# Reshaping a nanobody against an AAA-ATPase-like protein

A tyrosine on a helical face of the target, an AAA-ATPase-like domain-containing protein from Erysipelotrichales, lay where two loops of the starting nanobody met, touched by both CDR2 and CDR3. All structures and binding outcomes here were computed, and none was measured.

Target sequence: MSAPGVLSEFFDCTKDAKTLFKDTAIMNTEYASARNQYPTIFLSFADCKGRNDDIKISIFYLLRTKMAEYLNLLDNENVDGDLKERYQMIYRALAGETDFTRIQFSIVLMCELLYKVYGKPVILLIDE

Starting nanobody: QVKLEESGGGLVQAGGSLRLSCAASERTFNNYPAAWFRQAPGAEREFVAVITAKGSFTYYADSVKGRFTISRDNAKVTVYLQMNNLKREDTAVYFCAVLEKLVDIFDDSAYTYWGQGTQVTVSS

Folding the sequences together gives this model.
């Protein structure tokens, strides 16, 4: 597991890494209380290889799939209609896999959504 | 284990309407997105529509947009597909499916549970 992948298991509030990090040095530090306490977005681009067109399609697929993971969070009471509409609009745009410039909007919206739902800073981890 | 049962299919003339139902055996169904797919004879199964657990997001294939409406009634543990202005190319077996993990909603391999299907036949 890559270093960003390990960090994702540590921080992500939707996971439980108690056993995975048992007896590790970090559990003896001030950071032990951060285990599984933050909304965390882990993006791995390791499988986005090939010619330029293939890379763009892989990136769109990755981001579309990641945004899909959070679609049910749009029902959360802390998510207003504007955020819901913007999230849906960007998700639909990525479904076409035709506009690479939308990548930055997808990540920003996922961060905004998770922040509204969980009320904590969002940790973004990117793996090459 | 969620069991899904589709109903409401049948023979209908072009321009007509049908309403498909997908009833689930377990109330945990209400926690997941649900979708309709269809498969015409000799064709690959294709995405039709998806709805999130509480219904806040729906998405439709371009071929059915404006004619079909997906909805759900979580009290009845049921998802519906209202099909209006039916065309001959809508003839297919329609399948209800559940997306337990939030992944690519268009990819049928992402869906965990499937119904047996209900036949829709549109005549001219």
């Amino acid at each position: 597991m890559s270093a960003p992948g390990v960090l994702s298991e540590f921080f992500d509030c939707t996971k439980d890494a108690k056993t995975l990090f048992k007896d590790t040095a970090i559990m003896n530090t001030e950071y032990a209380s951060a285990r599984n306490q933050y909304p965390t977005i882990f993006l791995s681009f390791a499988d986005c290889k090939g010619r330029n067109d293939d890379i763009k399609i892989s990136i769109f697929y990755l981001l579309r799939t990641k945004m899909a993971e959070y679609l049910n969070l749009l029902d959360n009471e802390n998510v207003d209609g504007d955020l819901k509409e913007r999230y849906q609009m960007i998700y639909r745009a990525l479904a076409g896999e035709t506009d690479f410039t939308r990548i930055q909007f997808s990540i920003v919206l996922m961060c905004e959504l998770l922040y509204k739902v969980y009320g904590k800073p969002v940790i973004l981890l990117i793996d090459e | 284990q969620v069991k899904l049962e589709e109903s409401g299919g049948g023979l209908v003339q072009a321009g007509g309407s049908l309403r498909l139902s997908c009833a689930a055996s377990e109330r945990t169904f209400n926690n997941y997105p649900a979708a309709w797919f269809r498969q015409a004879p000799g064709a690959e199964r294709e995405f039709v529509a998806v709805i999130t657990a509480k219904g806040s997001f729906t998405y439709y294939a371009d071929s059915v947009k404006g004619r079909f409406t997906i909805s759900r009634d979580n009290a009845k543990v049921t998802v519906y597909l209202q099909m209006n202005n039916l065309k001959r190319e809508d003839t297919a077996v329609y399948f209800c499916a559940v997306l337990e993990k939030l992944v690519d909603i268009f990819d049928d391999s992402a869906y965990t549970y499937w119904g047996q299907g209900t036949q829709v036949t549109v005549s001219s």

Residues are numbered sequentially along each chain, without an antibody numbering scheme. Each mutant was compared with the parent, the best design up to that point.

## 1. V103Y

In the V103Y mutant, predicted recognition of the target was poorer. Val103 in CDR3 had only grazed the target's Thr65 and Ala68, and with tyrosine no reliable complex emerged. The ring may have been too bulky so close to the helix.

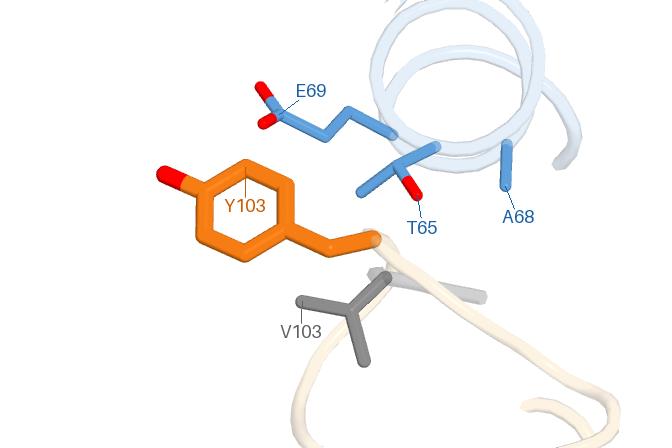
V103Y overlaid on the parent's pose, with the old side chain gray, the new one orange and target residues Thr65, Ala68 and Glu69 blue. Each close-up shows one of several predicted models, with close polar atoms joined by dashes; the text counts only contacts that most of the models share.

## 2. F57L

F57L appeared to impair predicted binding. Phe57 in CDR2 had nestled against the target's Leu71, Gln88, Tyr91 and Arg92, whereas the mutant could not be placed with confidence. Leucine is also hydrophobic, but probably could not replace the ring's broad face.

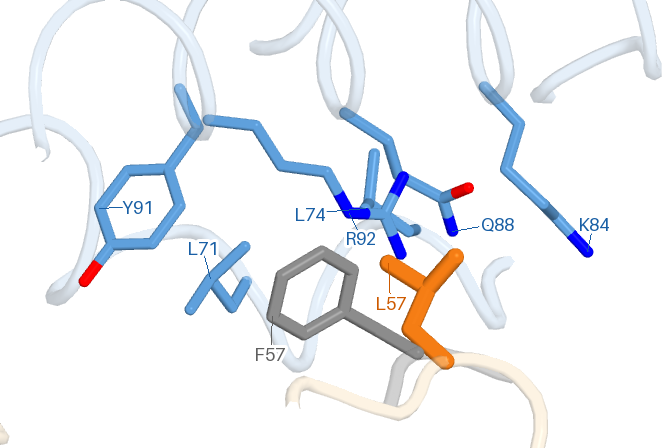
F57L overlaid on the parent's pose, near target Leu71, Gln88, Tyr91 and Arg92.

## 3. F57N

F57N was a predicted setback. The phenylalanine's packing gave way to an uncertain binding mode. A small polar amide presumably covered the target's Leu71 and Tyr91 poorly, and burying it would cost hydrogen bonds to water.

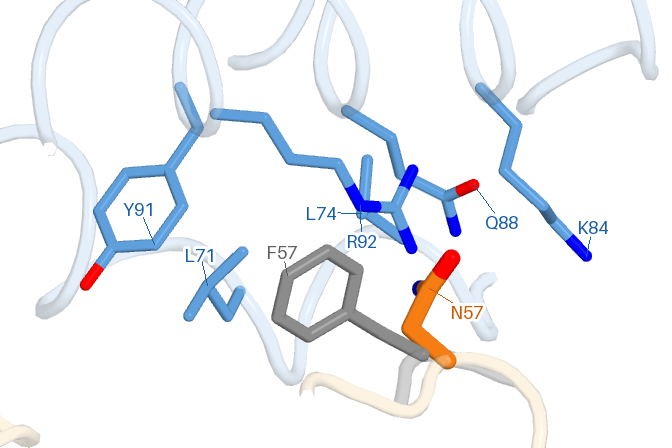
F57N overlaid on the parent's pose, near target Leu71, Gln88, Tyr91 and Arg92.

## 4. S56H

Modelled binding was diminished by S56H. Ser56 in CDR2 had hydrogen-bonded to the target's Asp75 and, through its backbone, to Gln88. The mutant had no dependable pose, perhaps because an imidazole could not fit where the short hydroxyl side chain had.

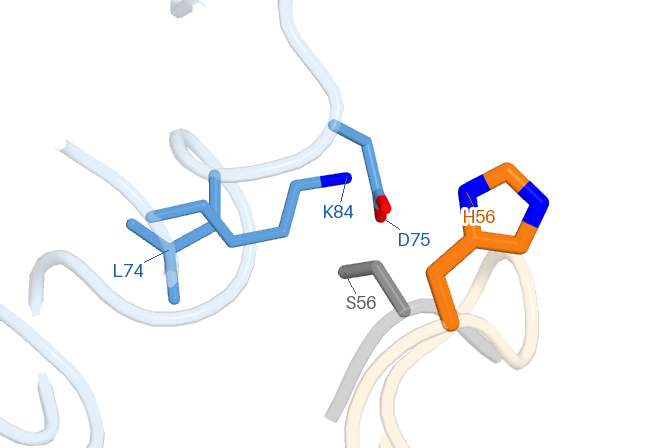
S56H overlaid on the parent's pose, near target Leu74, Asp75 and Lys84.

## 5. K54R

With K54R, predicted recognition was poorer. Lys54 in CDR2 had rested against the target's Asp75, and arginine left the placement uncertain. Both side chains are positive, so the contacts offered no clear explanation.

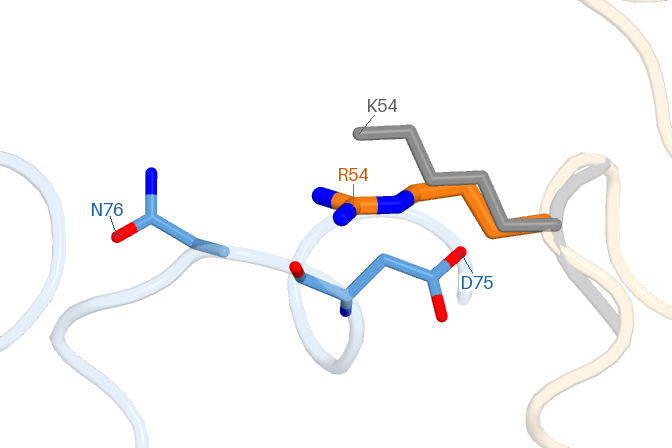
K54R overlaid on the parent's pose, near target Asp75 and Asn76.

## 6. V103L

V103L appeared to weaken modelled binding. Valine's light touch on the target's Thr65 and Ala68 was replaced by no trustworthy arrangement. Even one extra carbon was disfavored, again suggesting limited room.

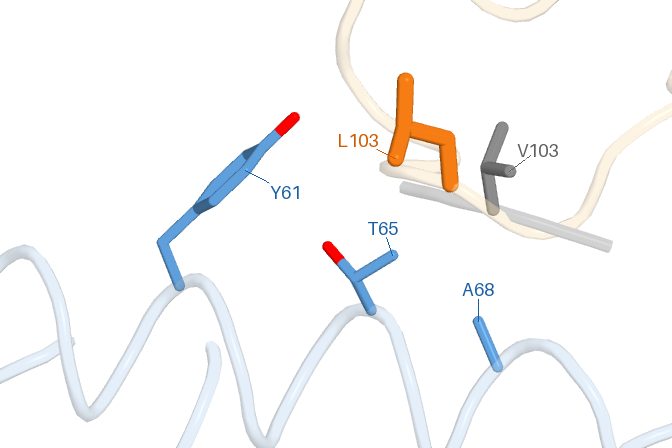
V103L overlaid on the parent's pose, near target Tyr61, Thr65 and Ala68.

## 7. T52I

T52I was likely a setback for predicted binding. Thr52 in CDR2 had brushed the target's Leu71 and Asn72, and the mutant did not dock convincingly. Isoleucine adds bulk and removes a hydroxyl, either of which might have mattered.

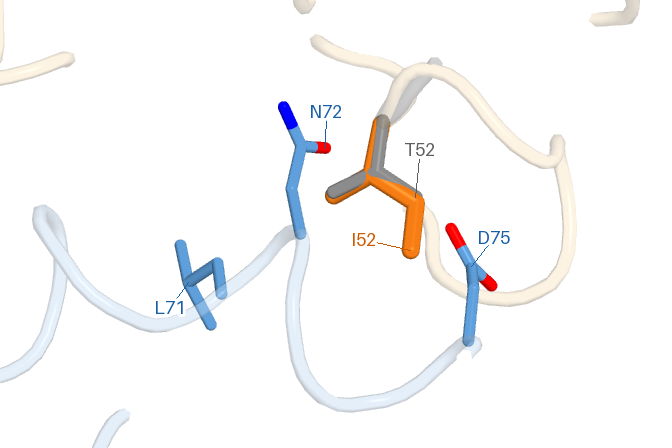
T52I overlaid on the parent's pose, near target Leu71, Asn72 and Asp75.

## 8. Y59N

Computed binding was reduced by Y59N. Tyr59 in CDR2 had lain against the target's Arg92 and Ala95, while the mutant's position was unresolved. An aromatic ring can shelter an arginine side chain, and asparagine was probably too short to do so.

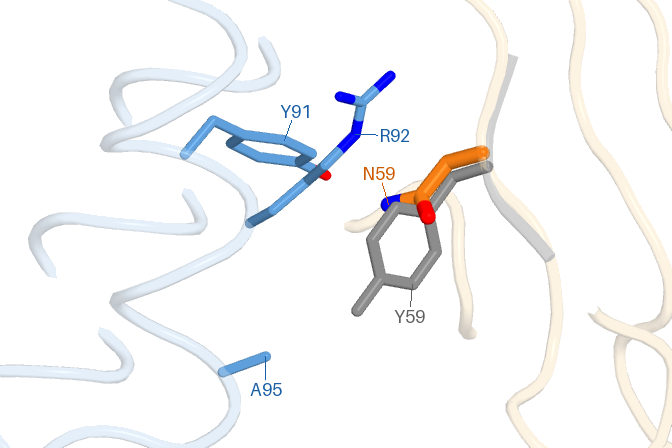
Y59N near target Tyr91, Arg92 and Ala95.

## 9. D104N

In the D104N mutant, predicted recognition suffered. Asp104 in CDR3 had formed a salt bridge with the target's Arg64, and asparagine yielded no reliable complex. Because this change kept nearly the same shape, the negative charge was probably what counted.

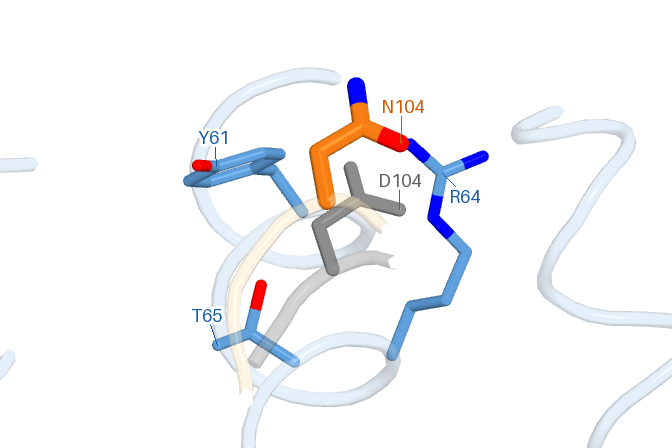
D104N overlaid on the parent's pose, near target Tyr61, Arg64 and Thr65.

## 10. S56I

S56I appeared to impair predicted binding, and its pose was uncertain. Isoleucine could not reproduce the serine hydroxyl's bond to the target's Asp75. Together with the histidine mutant, this suggested a need for something both small and polar.

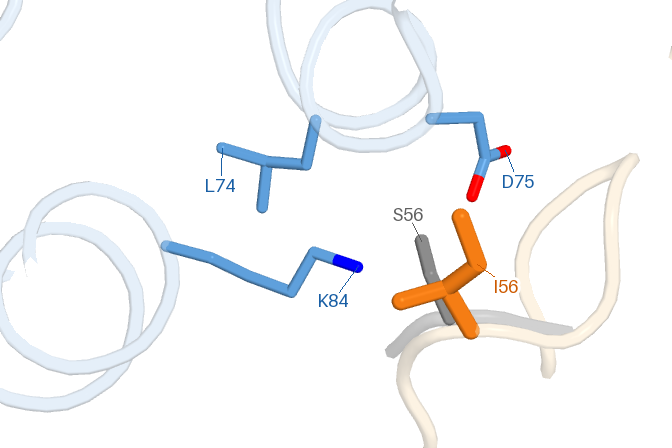
S56I overlaid on the parent's pose, near target Leu74, Asp75 and Lys84.

## 11. V103S

V103S was a predicted improvement and became the parent. Serine, like valine, only skimmed the target's Thr65 and Ala68, and the binder's Ser56 lost its backbone hydrogen bond to the target's Gln88. The contacts did not explain the gain, although a smaller residue helping was consistent with tyrosine and leucine hurting.

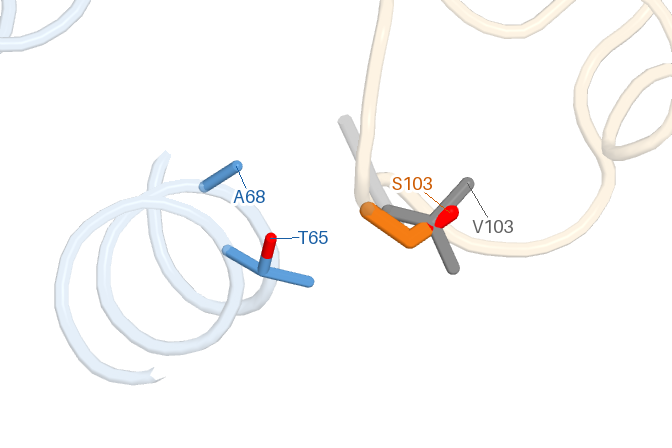
V103S near target Thr65 and Ala68.

## 12. L102G

Modelled binding was enhanced by L102G, which was carried forward with Ser103. Leu102 in CDR3 had leaned on the target's Leu71 in this parent, whereas glycine scarcely reached the target's Glu69. Meanwhile, the binder's Thr52 gained packing against Leu71, and its Ala53 backbone gained a hydrogen bond to the target's Asn72. Removing a side chain may have let CDR2 settle closer.

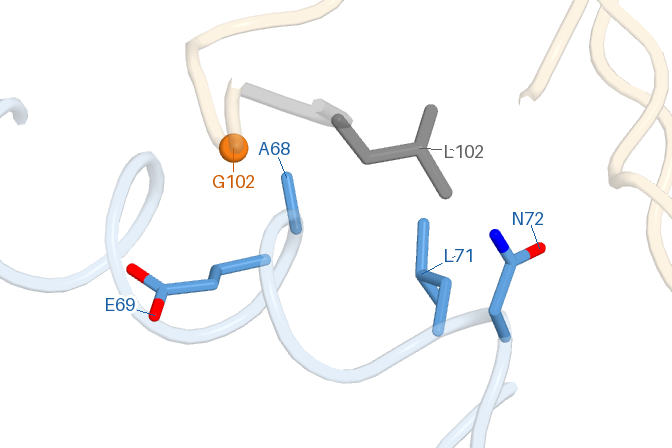
L102G near target Ala68, Glu69, Leu71 and Asn72.

## 13. S103Y

In the S103Y mutant, predicted recognition was poorer, so serine stayed. Tyrosine turned a glancing contact into real packing against the target's Thr65 and Glu69, but the binder's Asp104 lost its salt bridge to Arg64. The added contact seemed to come at the expense of a more valuable neighbor.

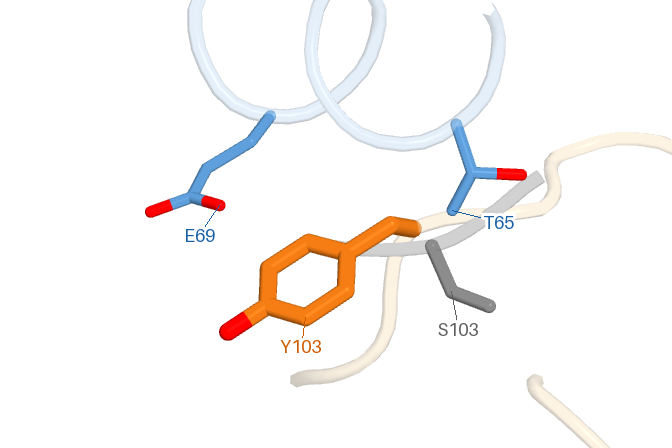
S103Y near target Thr65 and Glu69.

## 14. D104F

D104F appeared to impair predicted binding severely. The parent's salt bridge to the target's Arg64 became impossible, and no credible pose remained. Phenylalanine removed the charge, as asparagine had, and probably crowded this polar spot as well.

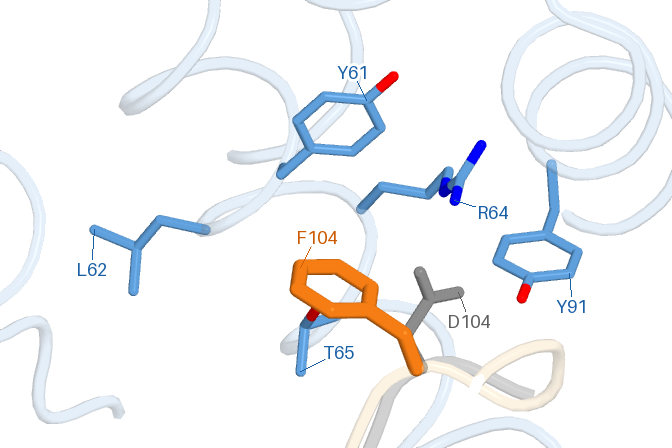
D104F overlaid on the parent's pose, near target Tyr61, Arg64, Thr65 and Tyr91.

## 15. F57W

F57W was a predicted improvement and was kept. Tryptophan retained contact with the target's Leu71 and Gln88, exchanged Tyr91 and Arg92 for Leu74, Lys84 and Tyr87, and hydrogen-bonded to the Lys84 backbone. The indole offers both a wider face and an NH donor, which plausibly suited this patch.

The rest of CDR2 also changed partners. Thr52 and the backbones of Ala53 and Lys54 gained hydrogen bonds to the target's Asp75. Thr58 lost its backbone bond to the target's Arg92, and Tyr59 lost its contacts with the target's Ala95 and Gly96 backbone.

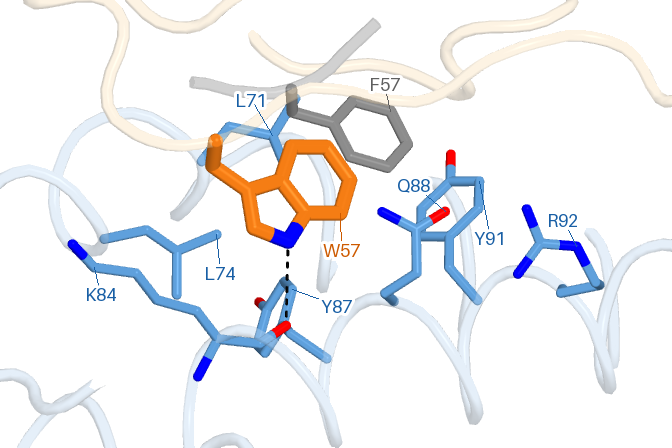
F57W near target Leu71, Leu74, Lys84, Tyr87, Gln88, Tyr91 and Arg92.

## What this target wants from a binder

The best design was F57W/L102G/V103S. Its interface was modelled with confidence, and its predicted binding was far better than that of the starting nanobody.

Final nanobody: QVKLEESGGGLVQAGGSLRLSCAASERTFNNYPAAWFRQAPGAEREFVAVITAKGSWTYYADSVKGRFTISRDNAKVTVYLQMNNLKREDTAVYFCAVLEKGSDIFDDSAYTYWGQGTQVTVSS

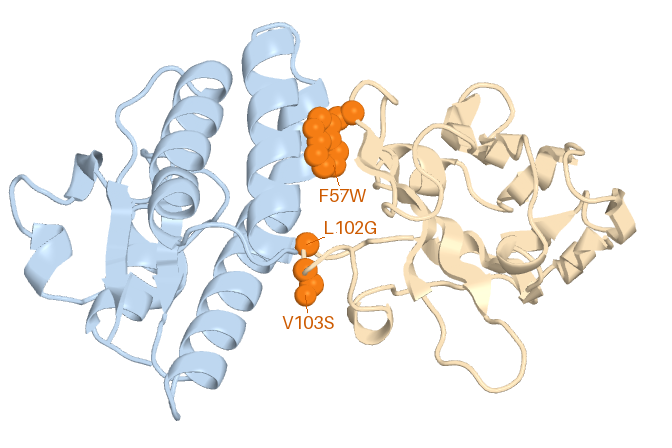
The final complex, with the target pale blue, the binder pale orange and the side chains that differ from the start as orange spheres.

In CDR2, the predictions favored a large aromatic at position 57, best of all tryptophan, against the target's Leu71, Leu74 and Tyr87. They also favored tyrosine at 59, which lay on the target's Gln88, Tyr91 and Arg92. Small hydroxyl residues at 52 and 56 joined the loop's backbone in hydrogen-bonding to the target's Asp75, and lysine was preferred to arginine at 54.

In CDR3, the predictions favored aspartate at 104, paired with the target's Arg64, and small residues before it: glycine at 102 and serine at 103. The binder's Ile105 and Phe106 covered the target's Tyr91, though neither was varied.

The changes to avoid, on these predictions, were adding bulk at 52, 56 or 103, removing the ring at 57 or 59, and neutralizing 104.